Single substitutions in a nanobody against a bacterial DUF5076 domain-containing protein

The nanobody covered a mostly helical surface of its target, a bacterial DUF5076 domain-containing protein. Aliphatic and aromatic side chains lay there among charged ones, and neighbouring loops completed the site. All structures and binding changes were computed, and none was measured.

Target sequence: MHACPIPDAVLADDDAVEMLRVWTAEKTMYCSMKVGMYQETRKVSEEAVWGVILADVARQVSDALRQAYPDTETDSLAMVRDHFLNELRAPSLLSTEDAPPQCH

Starting nanobody sequence: QWQLVESGGGLVQAGGSLRLSCTASGFISRLLRVGWYRQTAGNEREWVAAIDIGGGTKYADSVKGRFTISRDNAKNTVYLQMNSLKPEDTAVYYCAAEDLFSPPDRGTPDYWGQGTPVTVSS

Structure prediction before any mutation:
Amino acid sequence: MHACPIPDAVLADDDAVEMLRVWTAEKTMYCSMKVGMYQETRKVSEEAVWGVILADVARQVSDALRQAYPDTETDSLAMVRDHFLNELRAPSLLSTEDAPPQCH
Amino acid sequence: QWQLVESGGGLVQAGGSLRLSCTASGFISRLLRVGWYRQTAGNEREWVAAIDIGGGTKYADSVKGRFTISRDNAKNTVYLQMNSLKPEDTAVYYCAAEDLFSPPDRGTPDYWGQGTPVTVSS
Repeated sequence: MHACPIPDAVLADDDAVEMLRVWTAEKTMYCSMKVGMYQETRKVSEEAVWGVILADVARQVSDALRQAYPDTETDSLAMVRDHFLNELRAPSLLSTEDAPPQCH
Repeated sequence: QWQLVESGGGLVQAGGSLRLSCTASGFISRLLRVGWYRQTAGNEREWVAAIDIGGGTKYADSVKGRFTISRDNAKNTVYLQMNSLKPEDTAVYYCAAEDLFSPPDRGTPDYWGQGTPVTVSS
């Protein structure tokens, strides 16, 4: 099992909340997520909050790619953004077969 | 970290209008909720209005129908349009915000502005 390590800042915060966990397994993607917390505890649009969370993930992935591969001169955020938007418009023929993502 | 700056306060006659502005040092589209509070001397701050990250608005009963809160993400500003002002609306008005990533709690904004005074004369 190849889990990403938990960041030290998260381990140090007793109030930390895991919002999303994503795995690739059995030729598909599985995820678990904490849905409803913002709507129920903060009385705001859950969709708007998840939009911000996902955008932050895209930025952090892009930053990590730039740090890992500084010589590529790729605009990582623009590429991640463009592919993300394309996937939302046109469902992939291989996105799910018989094991849809688990959501909670 | 976050700085909120109010503007637009002043002296106005009863029945008049003012528009308050709240500008943030970070992107307001990332704040969970931005609201206005007001305070008269010797009293606790009173919640007035709020706009949340999804665009939902709420108002205190004392200002419903007279005040309108709005957000302009391009200008990074939250507005409070105050119409049909009454002497009872005289107060220092504060912009306040809840951080998206703060632990859940109820009723306590994470960031506050320094306030802008509004005086409504009879």

Residues were numbered sequentially along each chain, without an antibody numbering scheme. In the starting design, the first baseline, CDR1 placed Leu32 against target Tyr38, Arg42 and Val44, while its Arg30 formed a salt bridge with target Asp56 and its Arg33 hydrogen-bonded to the backbone of target Arg42. Asp52 and Ile53 of CDR2 both rested on target Val44. In CDR3, Glu98 paired with target Arg42, Leu100 lay against target Tyr38, Val49 and Val52, and Pro103 met target Asp15.

The first design carried D99E in CDR3, which neither raised nor lowered predicted affinity relative to the baseline. Binder Asp99 only grazed target Arg42, and the longer glutamate kept both the charge and that marginal contact. The substitution was not retained.

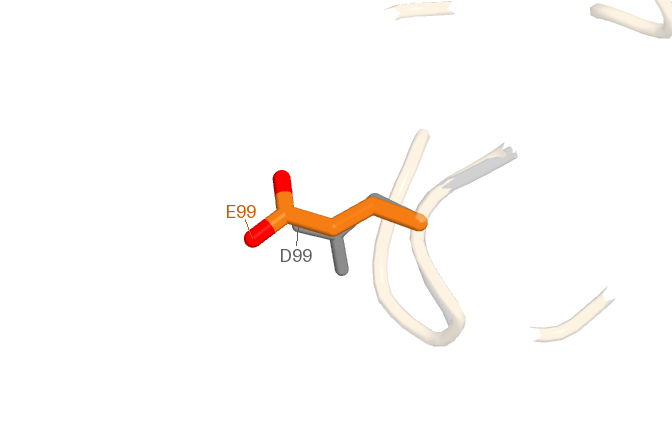
Close-up of D99E, with the old side chain gray and the new one orange; target residues, blue in close-ups, are too distant to be drawn here. The close-ups each come from a single predicted structure, whose polar contacts are dashed; the text counts only contacts that most of the models share.

With R33A in CDR1, the modelled interface was likely as good as the baseline's. Arg33 had bonded to the backbone of target Arg42 while holding a like charge near it, whereas alanine made no stable contact. Elsewhere, binder Pro104 gained target Tyr38 and binder Leu32 lost target Val44. Relief of repulsion may have offset the lost bond. Arg33 stayed.

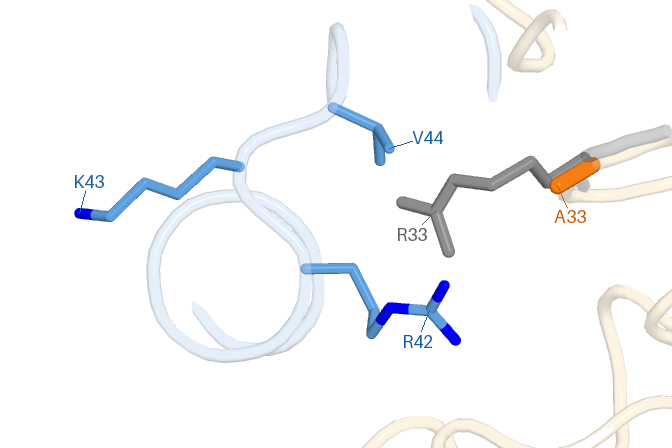
R33A, with target Arg42, Lys43 and Val44.

The P103R design was predicted to bind about as strongly as the baseline. The CDR3 arginine kept the proline's packing against target Asp15, adding a salt bridge to it and a backbone hydrogen bond to target Arg42. These contacts did not explain the absence of a gain, and Pro103 remained.

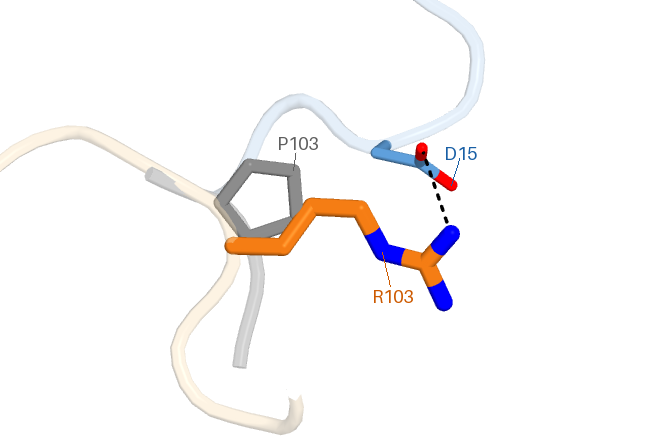
P103R, with target Asp15.

The adjacent substitution P104F raised predicted affinity. Pro104 had only brushed target Met37, Thr41 and Arg42, whereas phenylalanine packed against Asp15 and Val17 in a target loop. Binder Pro103 shifted from target Asp15 to Met37 and Tyr38, and binder Arg106 formed a salt bridge with Asp15. The benefit probably reflected both the larger nonpolar surface and a resettling of CDR3. This design became the baseline.

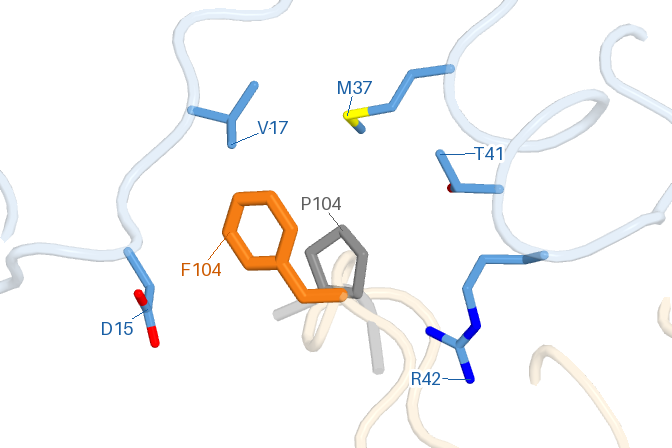
P104F, with target Asp15, Val17, Met37, Thr41 and Arg42.

For S102T in CDR3, the computed interface was likely on a par with the new baseline's. Threonine preserved serine's hydrogen bond to target Arg42, as might be expected of a bond made by the binder backbone. Binder Leu100 lost its packing against target Tyr38 at no evident cost. The substitution was not carried forward.

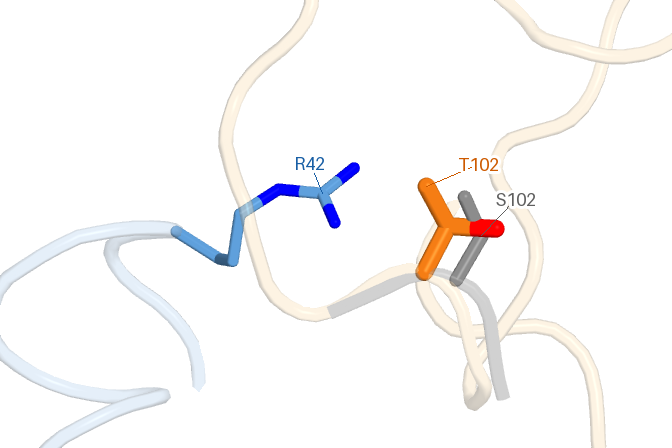
S102T, with target Arg42.

The L32F design was predicted to bind far more weakly than the baseline. This CDR1 leucine had fitted among target Tyr38, Arg42 and Val44, and with phenylalanine the nanobody could not be placed reliably. The rigid ring may have been too bulky for that space, although no dependable contacts were available to confirm this. Leu32 was kept.

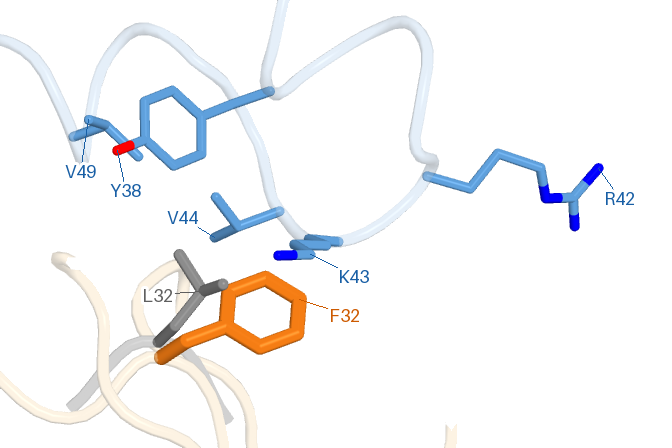
L32F, with target Tyr38, Arg42, Lys43, Val44 and Val49.

L100I in CDR3 left predicted affinity essentially unchanged. Isoleucine kept the backbone hydrogen bond to target Tyr38 and the packing against target Val49 and Val52, but no longer lay against the tyrosine. Either aliphatic isomer apparently suited the valines, and the baseline retained leucine.

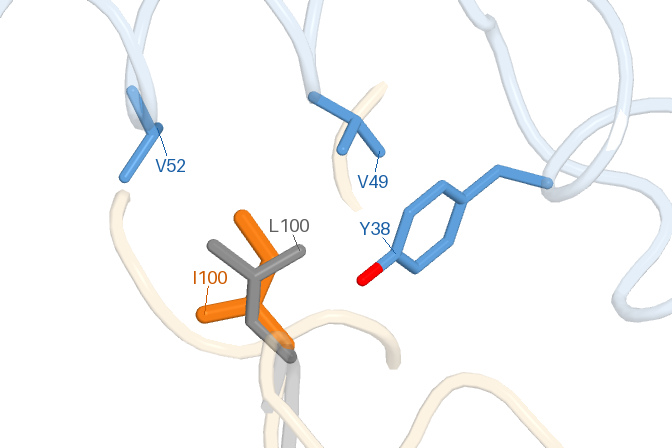
L100I, with target Tyr38, Val49 and Val52.

With G54L in CDR2, the modelled interface was likely far worse than the baseline's. Gly54 had sat at the edge of contact with target Ser45 and Ala48, and the variant had no trustworthy binding orientation. There may have been no room for a leucine, or the loop may have needed a backbone shape that favors glycine. The design was set aside.

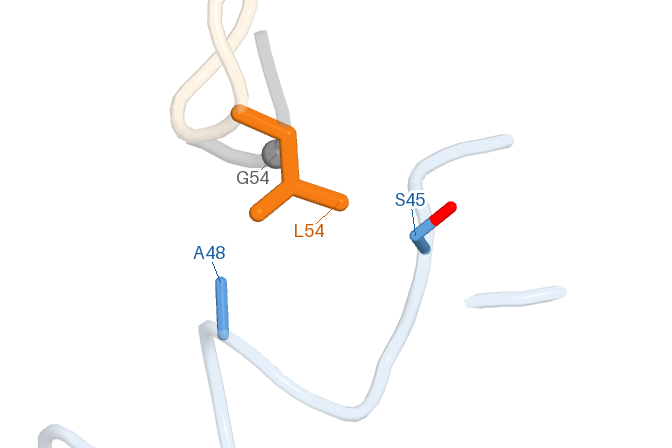
G54L, with target Ser45 and Ala48.

The L32W design was expected to bind far more weakly than the baseline. No reliable arrangement replaced the leucine's packing against target Tyr38, Arg42 and Val44. Together with the phenylalanine result, this suggested that size and shape mattered here more than hydrophobicity alone. Leu32 again stayed.

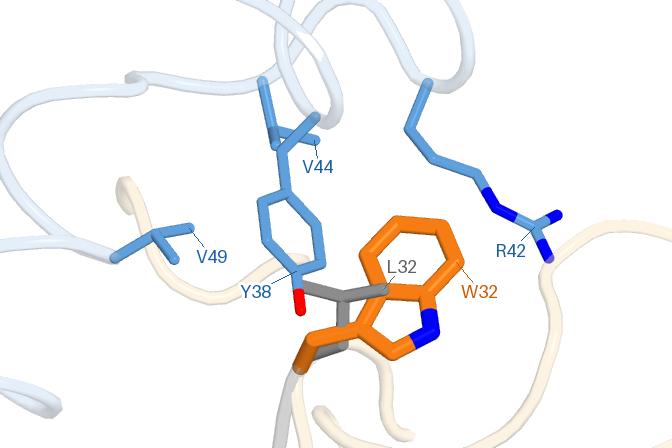
L32W, with target Tyr38, Arg42, Val44 and Val49.

S29I in CDR1 sharply lowered predicted affinity. Ser29 had made only glancing contact with target Val52, and the variant's position on the target was uncertain, so contacts did not account for the loss. A bulky, branched side chain might have disturbed the loop carrying binder Arg30 and Leu32. Serine was retained.

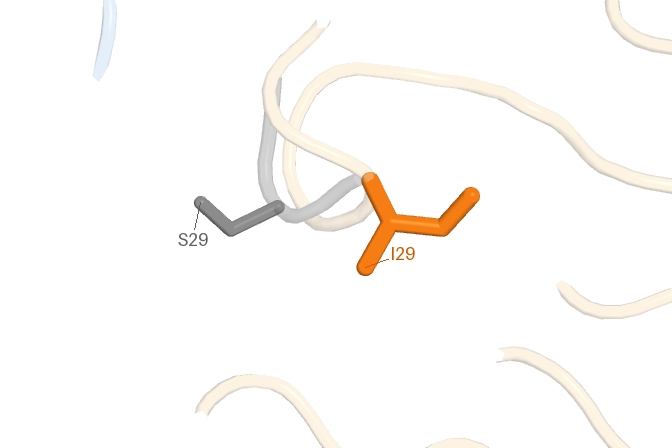
S29I, with the variant laid onto the earlier design's pose and no target residue near enough to be drawn.

For S102D, the computed interface was likely better than the baseline's. Aspartate kept the backbone hydrogen bond to target Arg42, and the contact changes lay nearby. Binder Pro103 reached target Val17, and binder Phe104 gained packing against target Met37 and a backbone hydrogen bond to Arg42, while binder Leu100 ceased to pack against target Tyr38. Since threonine had brought no gain, the negative charge near Arg42 plausibly helped seat the loop. S102D joined P104F in the baseline.

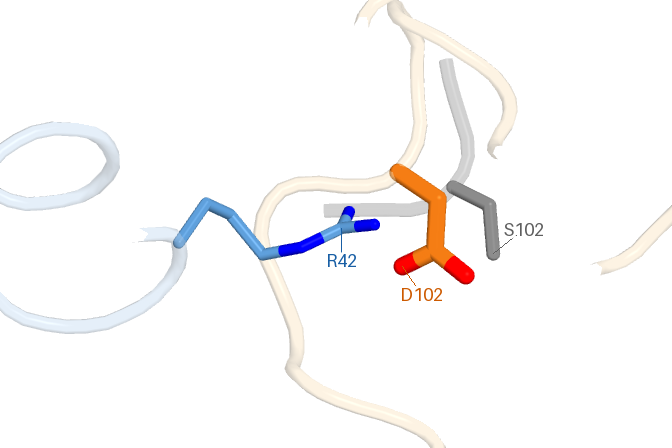
S102D, with target Arg42.

The D99P design was predicted to bind more weakly than this baseline. Proline, like aspartate, merely skimmed target Arg42, so direct contacts offered no explanation. Because glutamate had been tolerated, the cost may have come from losing the negative charge or constraining the CDR3 backbone. Asp99 was kept.

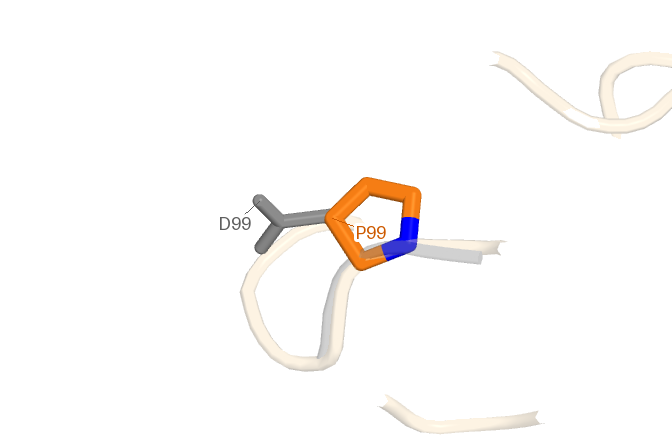
D99P, with no target residue near enough to be drawn.

D102G lowered predicted affinity relative to the baseline. The backbone hydrogen bond from this position to target Arg42 disappeared, and binder Pro103 came away from target Val17, Met37 and Tyr38. Renewed packing of binder Leu100 against Tyr38 and a backbone bond from binder Arg106 to Arg42 did not compensate. Glycine removed the charge and probably loosened the loop. Asp102 remained.

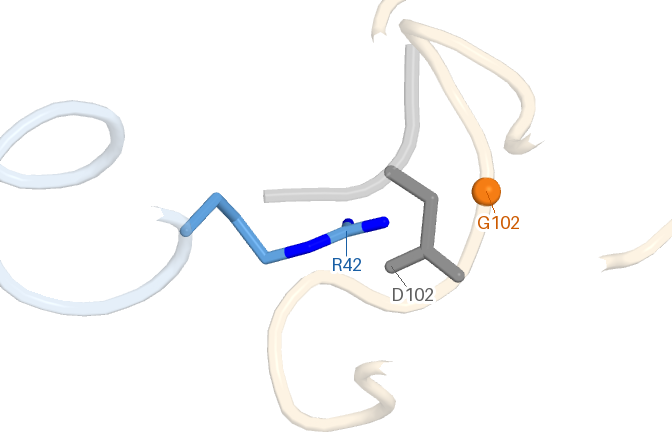
D102G, with target Arg42.

With P103N, the modelled interface was likely worse than the baseline's. Proline had covered target Val17, Met37 and Tyr38, of which asparagine kept only Val17 while bonding to the backbone of target Asp15. Binder Phe104 also lost Val17 and Met37, although gains elsewhere included a salt bridge from binder Asp105 to target Arg42. Lost nonpolar packing seemed to outweigh the new polar contacts. Arginine had been tolerated here, but before the proline had acquired that packing. Pro103 was retained.

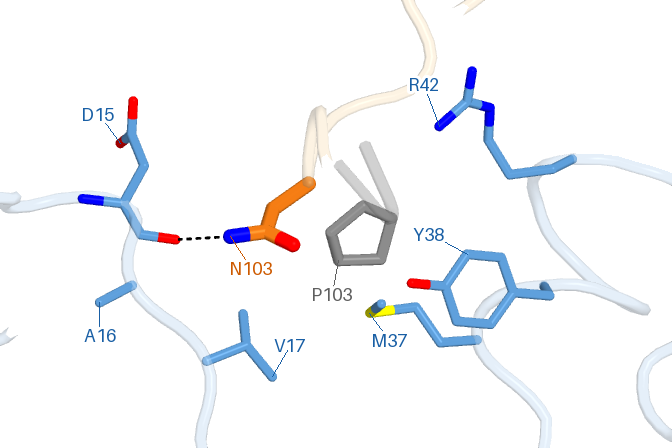
P103N, with target Asp15, Ala16, Val17, Met37, Tyr38 and Arg42.

The F101K design was predicted to bind more weakly than the baseline. Phe101 in CDR3 had lightly touched target Tyr38, Ile53 and Asp56. Lysine grazed only Tyr38 and formed no salt bridge with Asp56 despite its complementary charge. A flexible, charged chain apparently suited this spot less than a ring, and the substitution was dropped.

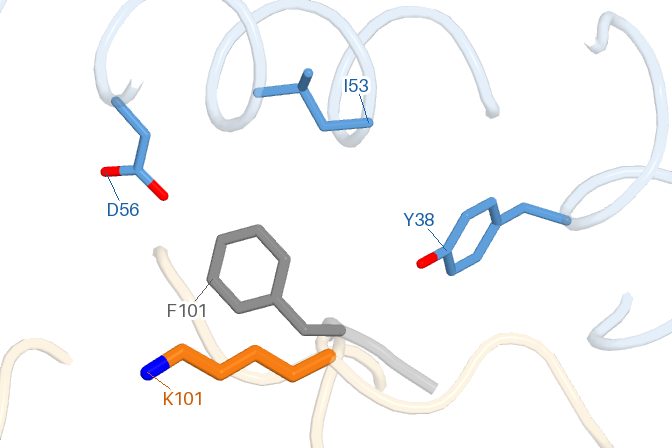
F101K, with target Tyr38, Ile53 and Asp56.

At the same position, F101Y raised predicted affinity. Where phenylalanine's contacts had been marginal, tyrosine packed against target Ile53 and hydrogen-bonded to target Asp56. Its hydroxyl probably anchored the ring against the helix, supplying a polar partner without giving up the aromatic surface that lysine lacked. The substitution was carried forward.

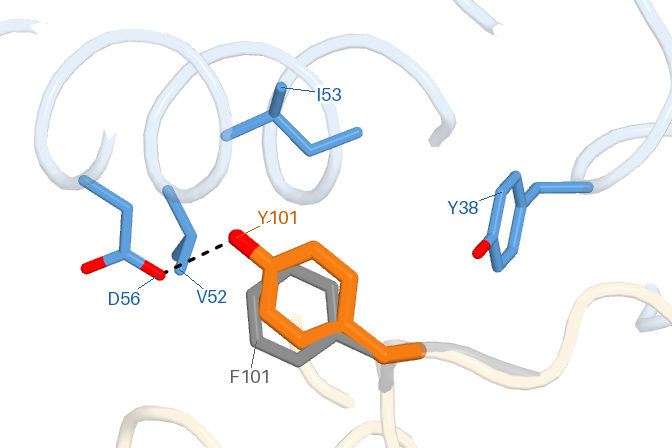
F101Y, with target Tyr38, Val52, Ile53 and Asp56.

The best design overall combined F101Y, S102D and P104F, all in CDR3. It was predicted to bind far more strongly than the starting nanobody, and its interface was modelled with confidence.

Final nanobody sequence: QWQLVESGGGLVQAGGSLRLSCTASGFISRLLRVGWYRQTAGNEREWVAAIDIGGGTKYADSVKGRFTISRDNAKNTVYLQMNSLKPEDTAVYYCAAEDLYDPFDRGTPDYWGQGTPVTVSS

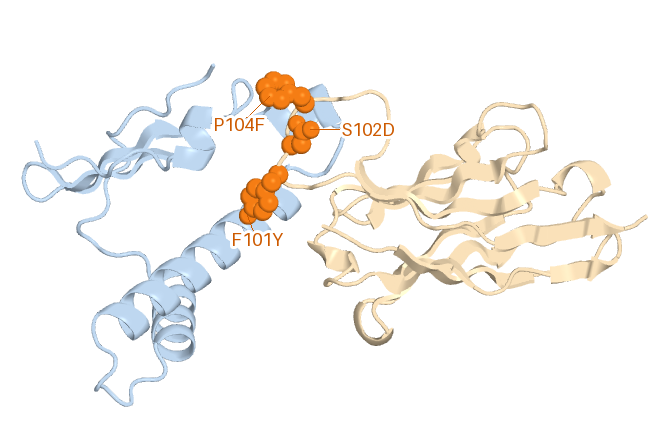
The whole final complex, with the target pale blue, the binder pale orange and the side chains that differ from the start as orange spheres.

The predictions favored a binder that covered the target's nonpolar side chains and surrounded target Arg42 with polar partners. In CDR3, this meant leucine or isoleucine at 100 against target Val49 and Val52, tyrosine at 101 for target Ile53 and Asp56, and aspartate at 102 near Arg42. Proline at 103 and phenylalanine at 104 together covered target Val17, Met37 and Tyr38. Binder Arg30, Glu98 and Arg106 supplied salt bridges to target Asp56, Arg42 and Asp15, respectively, and binder Asp52 and Ile53 added packing, although none of these was varied.

Outside CDR3, the predictions favored keeping leucine at binder position 32 and the small Ser29 and Gly54, since bulkier replacements there caused the largest losses. They also disfavored proline at 99, lysine at 101, glycine at 102 and asparagine at 103. An added salt bridge was no assurance of better predicted binding, and polar contacts were favored when nonpolar packing grew alongside them.